# Designing a nanobody against a cyclic nucleotide-binding domain-containing protein

The target was a cyclic nucleotide-binding domain-containing protein from Roseobacteraceae.

Target sequence, possibly a single domain: MPNDSFKDFATSLYSPAERIEEIIPDDLTDLAHVTRALNVSVAGTVRVITAGGDESDVFIAAGVPFPLRVTRVLATGTSATGIRGLY

Starting nanobody, numbered sequentially: QVQLQESGGGLVQAGGSLRLSCAASAANVSLYYMGWYRQAPGKERAAAAAANNNGNANAADSVKGRFTISRDNAKNTVYLQMNSLKPEDTAVYYCAAREYGGTRLDYWGQGTQVTVSS

This is the structural model for those sequences.
């Protein structure tokens, strides 16, 4: 395992994500972890519920992290694919 | 192509129960996000219950504790058990599926009417 020069630093909201999970859109099930960002393989709309409680959509370009704290990605209204949560 | 057929709707007294069935063909339902959606007169269609292909299953807050979604993979069928029905549950109920990697809810049944009398 490589050395981690930052292992003793406290994590802030702007720290790079250390974890990643595939997101399967679901209208009624929250993500296991609130994201720091989303990433998509194919660009499109991602409809979400945010940590602040907003339900709305964002367009996300392929291959670029989109910083947003998300609690749920909805099946209805999401057209992007290959969705990953960074957290 | 996946085809979905709902059954089990009908007229029921308030406080009663119904079980809706969604039979799928040409696909294995365990590989799909499966949802029950309902549309009451004058309202937009809304999710009532959903089961993900990773094993999660939930109901909307308005029906939580009363509605339960389940799968029977051997029969390739998804169910919606509806208990303690109320007049406000009156709606057309649709079964819908989203393919893994899909861009929308691609597959919809034709709907089954549920009417709850007071």
């Amino acid at each position: 395992m490589p050395n981690d020069s930052f292992k003793d630093f406290a994590t802030s909201l702007y720290s790079p994500a250390e974890r990643i999970e595939e997101i399967i859109p679901d209208d009624l099930t929250d993500l296991a972890h609130v994201t720091r960002a989303l990433n998509v393989s194919v660009a499109g709309t991602v409809r979400v519920i945010t940590a602040g409680g907003d339900e709305s959509d964002v367009f996300i370009a392929a291959g670029v992290p989109f910083p947003l704290r998300v609690t749920r990605v909805l099946a209805t209204g999401t057209s992007a694919t290959g969705i990953r949560g960074l957290y | 192509q996946v085809q979905l057929q709902e059954s089990g709707g009908g007229l029921v007294q308030a406080g009663g129960s119904l079980r809706l069935s969604c039979a799928a063909s040409a696909a294995n339902v365990s590989l799909y996000y499966m949802g029950w959606y309902r549309q009451a007169p004058g309202k937009e269609r809304a999710a009532a219950a959903a089961a993900n292909n990773n094993g999660n299953a939930n109901a909307a807050d308005s029906v939580k504790g009363r509605f339960t979604i389940s799968r029977d993979n051997a029969k390739n069928t998804v169910y919606l058990q509806m208990n303690s029905l109320k007049p406000e549950d009156t709606a057309v109920y649709y079964c819908a599926a989203r393919e893994y990697g899909g861009t929308r809810l691609d597959y919809w049944g034709q709907g089954t009417q549920v009417t709850v009398s007071s």

All structures and binding effects here were computed, not measured.

## Trial 1

Changing the binder's threonine 103 to valine and leucine 105 to phenylalanine placed predicted binding far below the starting design. In the binder's CDR3 loop, Thr103 had rested against target Ser79, while Leu105 had grazed target Thr76. The variant had no reliable pose, so contacts could not show which substitution hurt.

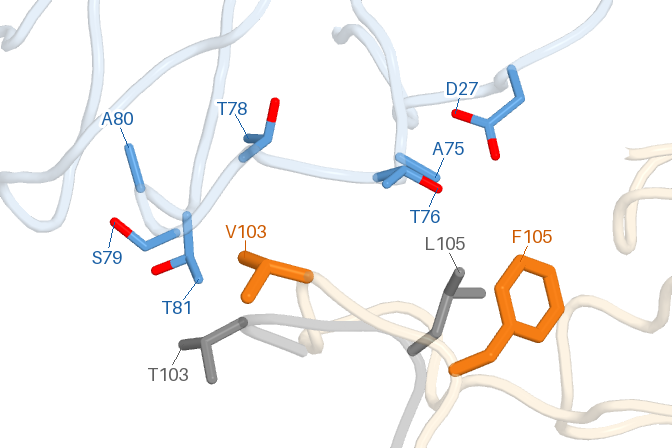
Threonine 103 to valine and leucine 105 to phenylalanine near target Thr76 and Ser79, with old side chains gray, new ones orange and target residues blue. These views use one predicted model apiece and draw its polar contacts as dashes; some don't hold up in repeat predictions, and the text doesn't count them.

## Trial 2

With tyrosine 100 to aspartate and leucine 105 to tryptophan in CDR3, affinity was expected to fall sharply. Binder Tyr100 had hydrogen-bonded to target Glu22 and packed against it and Ile24. No dependable complex emerged. Placing a negative charge near Glu22 or crowding position 105 could each have been responsible.

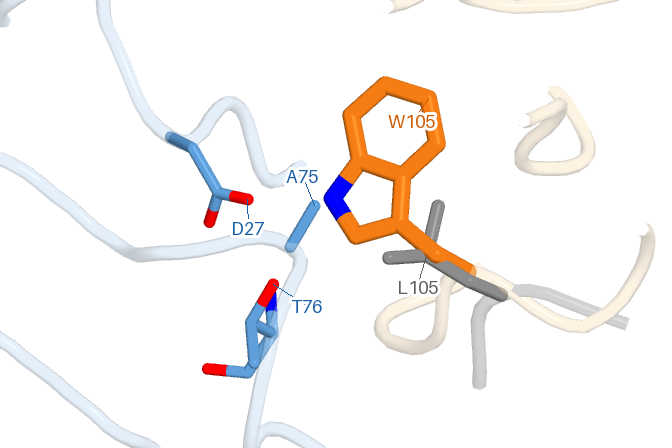
Leucine 105 to tryptophan, overlaid on the earlier pose, near target Asp27, Ala75 and Thr76.

## Trial 3

For glycine 102 to leucine and threonine 103 to isoleucine in CDR3, predicted binding went down. Binder Leu102 made a backbone hydrogen bond to target Thr81, which glycine had only brushed, but Ile103 traded packing on target Ser79 for a faint touch on Thr81.

The pose shifted, adding contacts such as a salt bridge from binder Arg98 to target Asp27, while CDR2 lost contacts with target Asp26, Leu28 and Thr29. The gains apparently did not cover the losses.

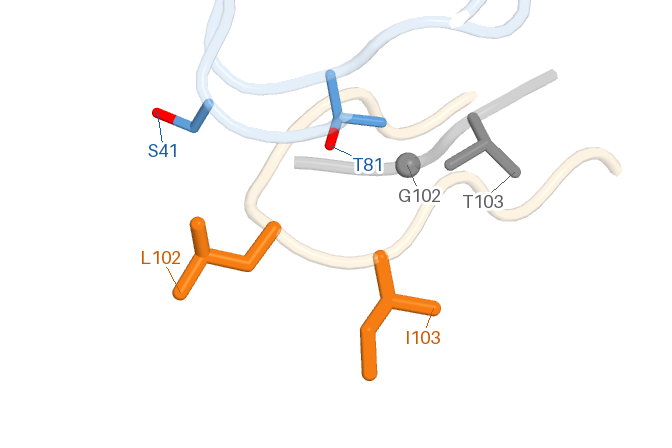
Glycine 102 to leucine and threonine 103 to isoleucine near target Ser41 and Thr81, with the old binder overlaid on the new pose.

## Trial 4

Arginine 104 to aspartate in CDR3 ranked above the running best in predicted binding. Binder Arg104 had scarcely reached target Thr78, whereas Asp104 hydrogen-bonded to the backbone of target Gly77. A short carboxylate can suit an exposed backbone amide, though removing a long, positive side chain may also have helped. The substitution was carried forward.

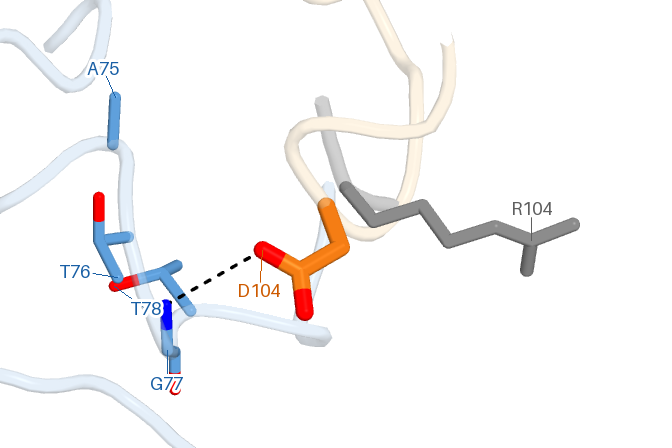
Arginine 104 to aspartate beside target Gly77 and Thr78.

## Trial 5

With asparagine 52 to tyrosine in CDR2 and threonine 103 to asparagine in CDR3, expected affinity dropped steeply. Binder Asn52 had hydrogen-bonded to target Asp26, and binder Thr103 had leaned on target Ser79. The variant could not be placed reliably. A ring may not have fitted where the small amide sat, but neither substitution was isolated.

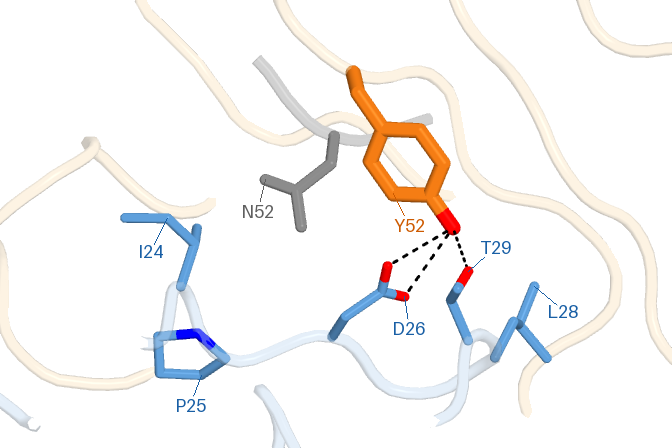
Asparagine 52 to tyrosine near target Ile24, Asp26 and Thr29.

## Trial 6

For asparagine 53 to glutamine and alanine 59 to valine in CDR2, predicted binding went up, and both joined the running best. Before and after, binder position 53 only skimmed target Ile24, as position 59 did target Leu28. Elsewhere, binder Asn52 gained packing against target Asp26, while binder Asp104 lost its bond to target Gly77. The substituted residues' own contacts did not explain the gain.

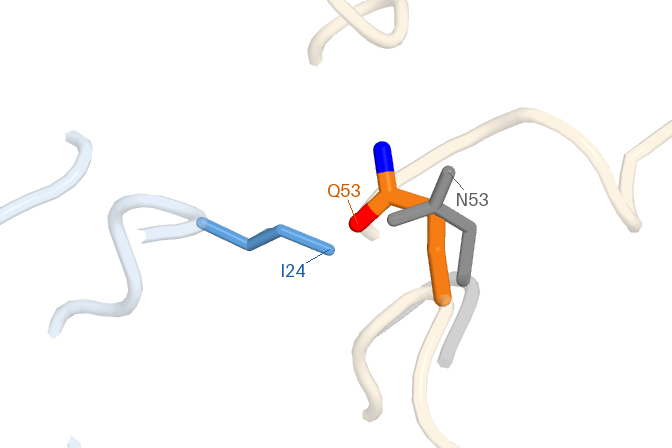
Asparagine 53 to glutamine beside target Ile24.

## Trial 7

Tyrosine 100 to phenylalanine with glycine 102 to aspartate, both in CDR3, put modelled binding far below the running best. Binder Phe100 still met target Ile24 but, lacking the hydroxyl, no longer engaged Glu22. Binder Asp102 lost glycine's light touch on target Ala80 and Thr81, and binder Asn58 switched its hydrogen bond from target Thr29 to the Leu28 backbone. The missing hydroxyl plausibly mattered, but so might replacing a flexible glycine with a charged residue.

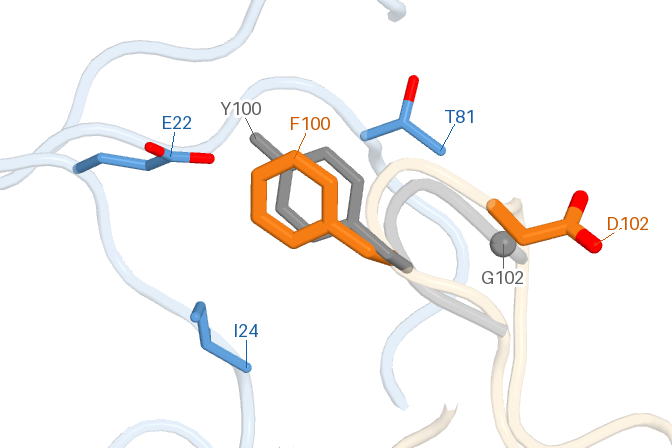
Tyrosine 100 to phenylalanine and glycine 102 to aspartate near target Glu22, Ile24 and Thr81.

## Trial 8

With tyrosine 100 to methionine and threonine 103 to aspartate in CDR3, affinity was expected to decrease. Binder Met100 kept none of tyrosine's hold on target Glu22 and Ile24, while binder Asp103 preserved the packing against target Ser79. That pointed toward position 100 without proving it. The milder penalty also suggested that Asp102 had added to the damage in trial 7.

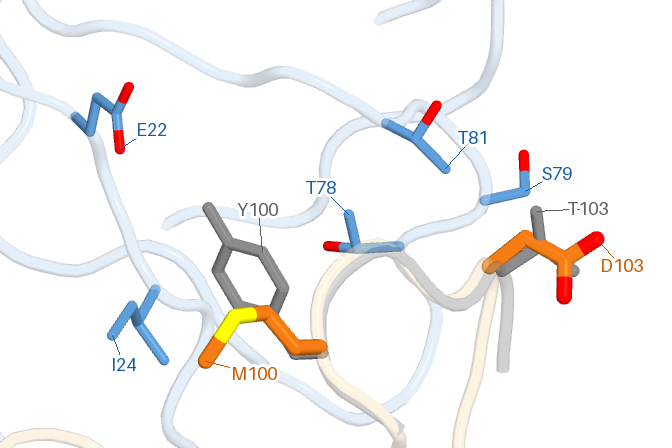
Tyrosine 100 to methionine and threonine 103 to aspartate near target Glu22, Ile24 and Ser79.

## Trial 9

For aspartate 104 to glutamine in CDR3, predicted binding stayed about the same, and Asp104 was retained. Both side chains merely grazed target Thr78. Since a neutral amide served as well, the gain in trial 4 may have owed more to removing arginine than to adding negative charge.

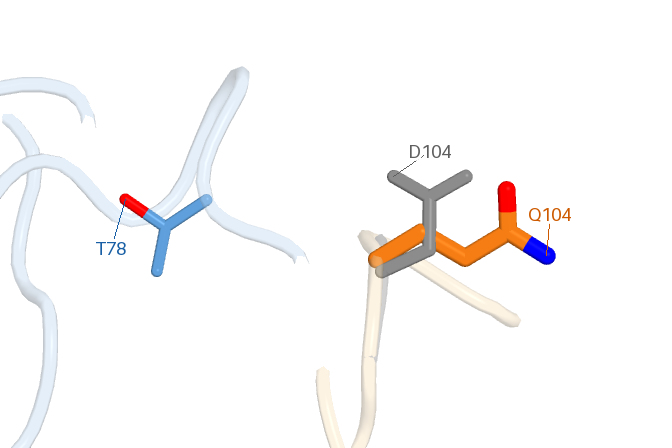
Aspartate 104 to glutamine beside target Thr78.

## Trial 10

Reverting valine 59 to alanine in CDR2 left computed binding roughly level with the running best, which kept Val59. Either residue made only marginal contact with target Leu28, although the reversion cost binder Leu105 its packing against target Thr76. With valine dispensable, Gln53 was the likelier source of the gain in trial 6.

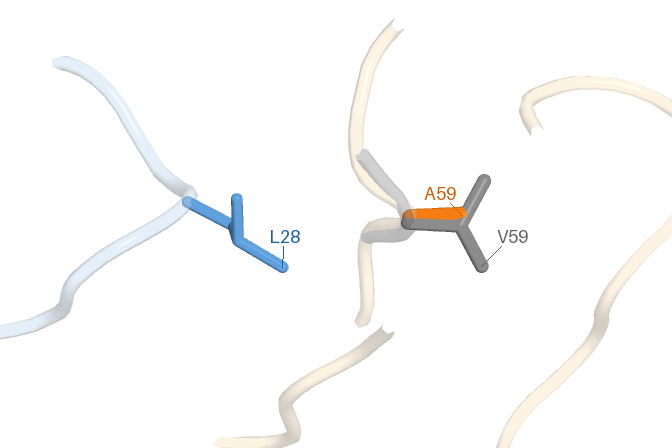
Valine 59 to alanine beside target Leu28.

## Trial 11

With asparagine 52 to leucine in CDR2, predicted affinity fell sharply. Binder Leu52 packed against target Ile24 and Asp26 but could not reproduce asparagine's hydrogen bond to Asp26.

Binder Tyr33 and Asn58 bonded to that aspartate instead, and binder Asn54 reached target Ile24. However, the binder lost Asn56's packing on target Thr29, Arg98's bond to the target Ala75 backbone and Tyr100's bond to target Glu22. This lone substitution suggested that a small polar residue here helped keep the wider interface aligned.

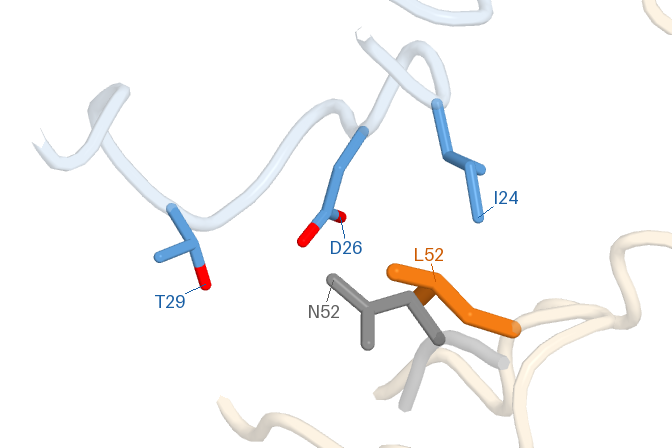
Asparagine 52 to leucine near target Ile24, Asp26 and Thr29.

## Trial 12

For tyrosine 33 to arginine in CDR1, predicted binding went far down. Binder Tyr33 had lain against target Asp26 and Ala75 and hydrogen-bonded to the Asp27 backbone. The variant gave no trustworthy pose. Even beside acidic residues, a flexible positive side chain seemed a poor replacement for the ring and its hydroxyl.

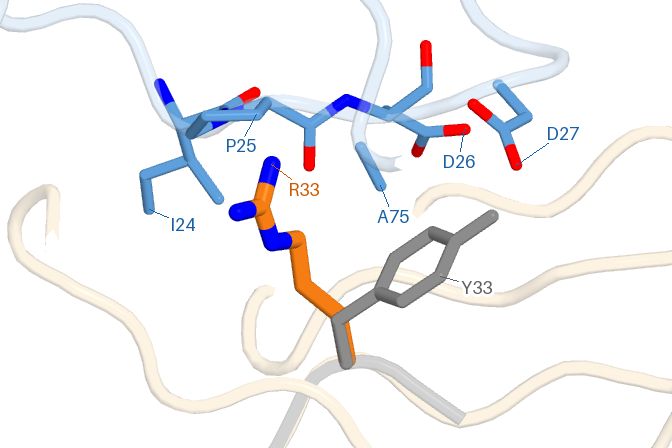
Tyrosine 33 to arginine, overlaid on the earlier pose, near target Asp26, Asp27 and Ala75.

## Trial 13

Arginine 98 to tryptophan with aspartate 104 to glutamate, both in CDR3, ranked far below the running best in modelled binding. Binder Trp98 retained arginine's packing on target Pro25 and Ala75 and its bonds to the Ala75 and Thr78 backbones, and added packing on Thr76 and Thr78. Binder Glu104 lost aspartate's slight contact with target Thr78.

The pose moved. Binder Tyr33 and Asn58 gained contacts, but Asn52 let go of target Asp26 and Asn56 of target Thr29. The bulky ring may have displaced CDR2, though glutamate's share was unknown.

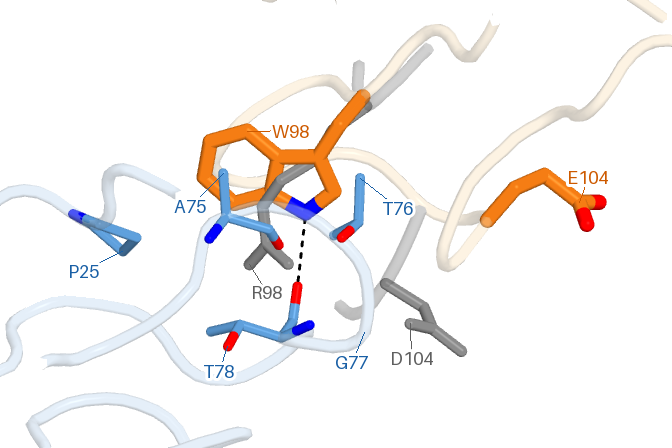
Arginine 98 to tryptophan and aspartate 104 to glutamate near target Pro25, Ala75 and Thr78, with the old binder overlaid on the new pose.

## Trial 14

With threonine 103 to phenylalanine and aspartate 104 to serine in CDR3, affinity was expected to decrease greatly. Binder Phe103 lay against target Val42 instead of Ser79, and binder Ser104 lost the faint touch on target Thr78. The ring may have been too large for threonine's place, but the effects could not be separated.

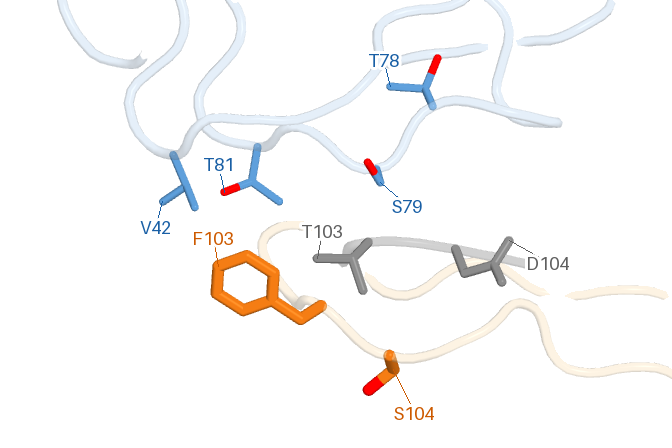
Threonine 103 to phenylalanine and aspartate 104 to serine near target Val42, Thr78 and Ser79.

## Trial 15

For leucine 105 to isoleucine in CDR3, predicted binding hardly moved, and Leu105 stayed. Packing passed from target Thr76 to neighbouring Ala75, apparently an even exchange between aliphatic side chains of equal size.

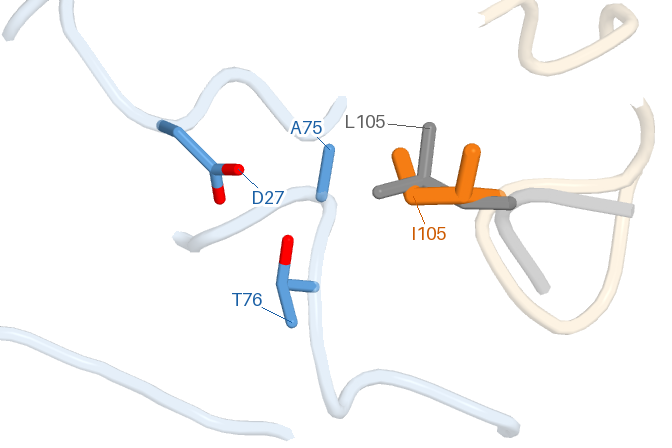
Leucine 105 to isoleucine near target Asp27, Ala75 and Thr76.

## Trial 16

Tyrosine 33 to asparagine in CDR1 placed computed binding far below the running best, with no reliable pose. Asparagine can form hydrogen bonds, but was probably too short to span target Asp26 and Ala75 and reach the Asp27 backbone as tyrosine had.

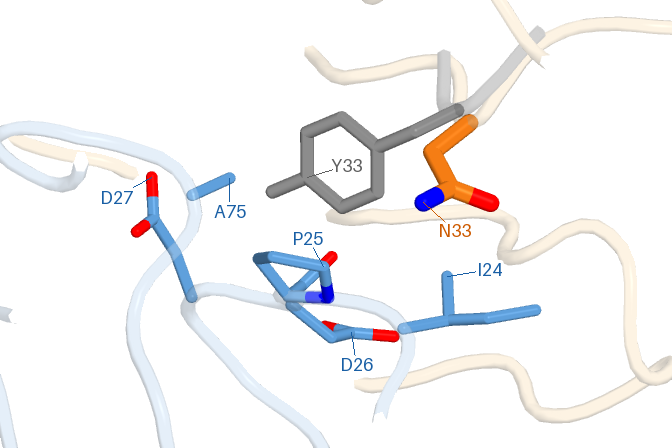
Tyrosine 33 to asparagine, overlaid on the earlier pose, near target Asp26, Asp27 and Ala75.

## The overall best and what the target wanted

The best design came from trial 6 and combined asparagine 53 to glutamine, alanine 59 to valine and arginine 104 to aspartate. Its predicted binding was far better than the starting design's, with a confidently modelled interface.

Final sequence: QVQLQESGGGLVQAGGSLRLSCAASAANVSLYYMGWYRQAPGKERAAAAAANQNGNANVADSVKGRFTISRDNAKNTVYLQMNSLKPEDTAVYYCAAREYGGTDLDYWGQGTQVTVSS

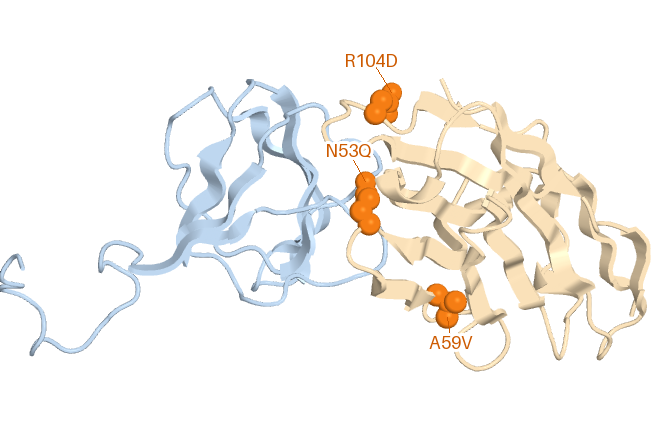
The final complex, with the target pale blue, the binder pale orange and side chains differing from the start as orange spheres.

The predictions favored a binder that paired packing with hydrogen bonds along the target's Ile24–Thr29 and Ala75–Thr81 loops. That meant tyrosine at binder position 33 against target Asp26, Asp27 and Ala75, and a small amide at 52 for target Asp26. Paired substitutions gave less direct support for binder Arg98 bonding to the target backbone, Tyr100 reaching target Glu22, flexible Gly102, and compact Thr103 beside target Ser79.

Other contacts in the best design went untested: binder Tyr37 with target Asp27, binder Ala47, Ala50 and Asn58 with target Leu28, and binder Asn56 and Asn58 with target Thr29.

The predicted gains came at the binder's lightly contacting positions, with glutamine at 53 and aspartate or glutamine replacing arginine at 104. Position 59 accepted alanine or valine, and 105 leucine or isoleucine. The predictions favored avoiding new aromatic rings at 52, 98, 103 and 105, although each was tried only alongside another substitution. They also favored preserving CDR2's hold on target Asp26 and Thr29 over gaining contacts elsewhere.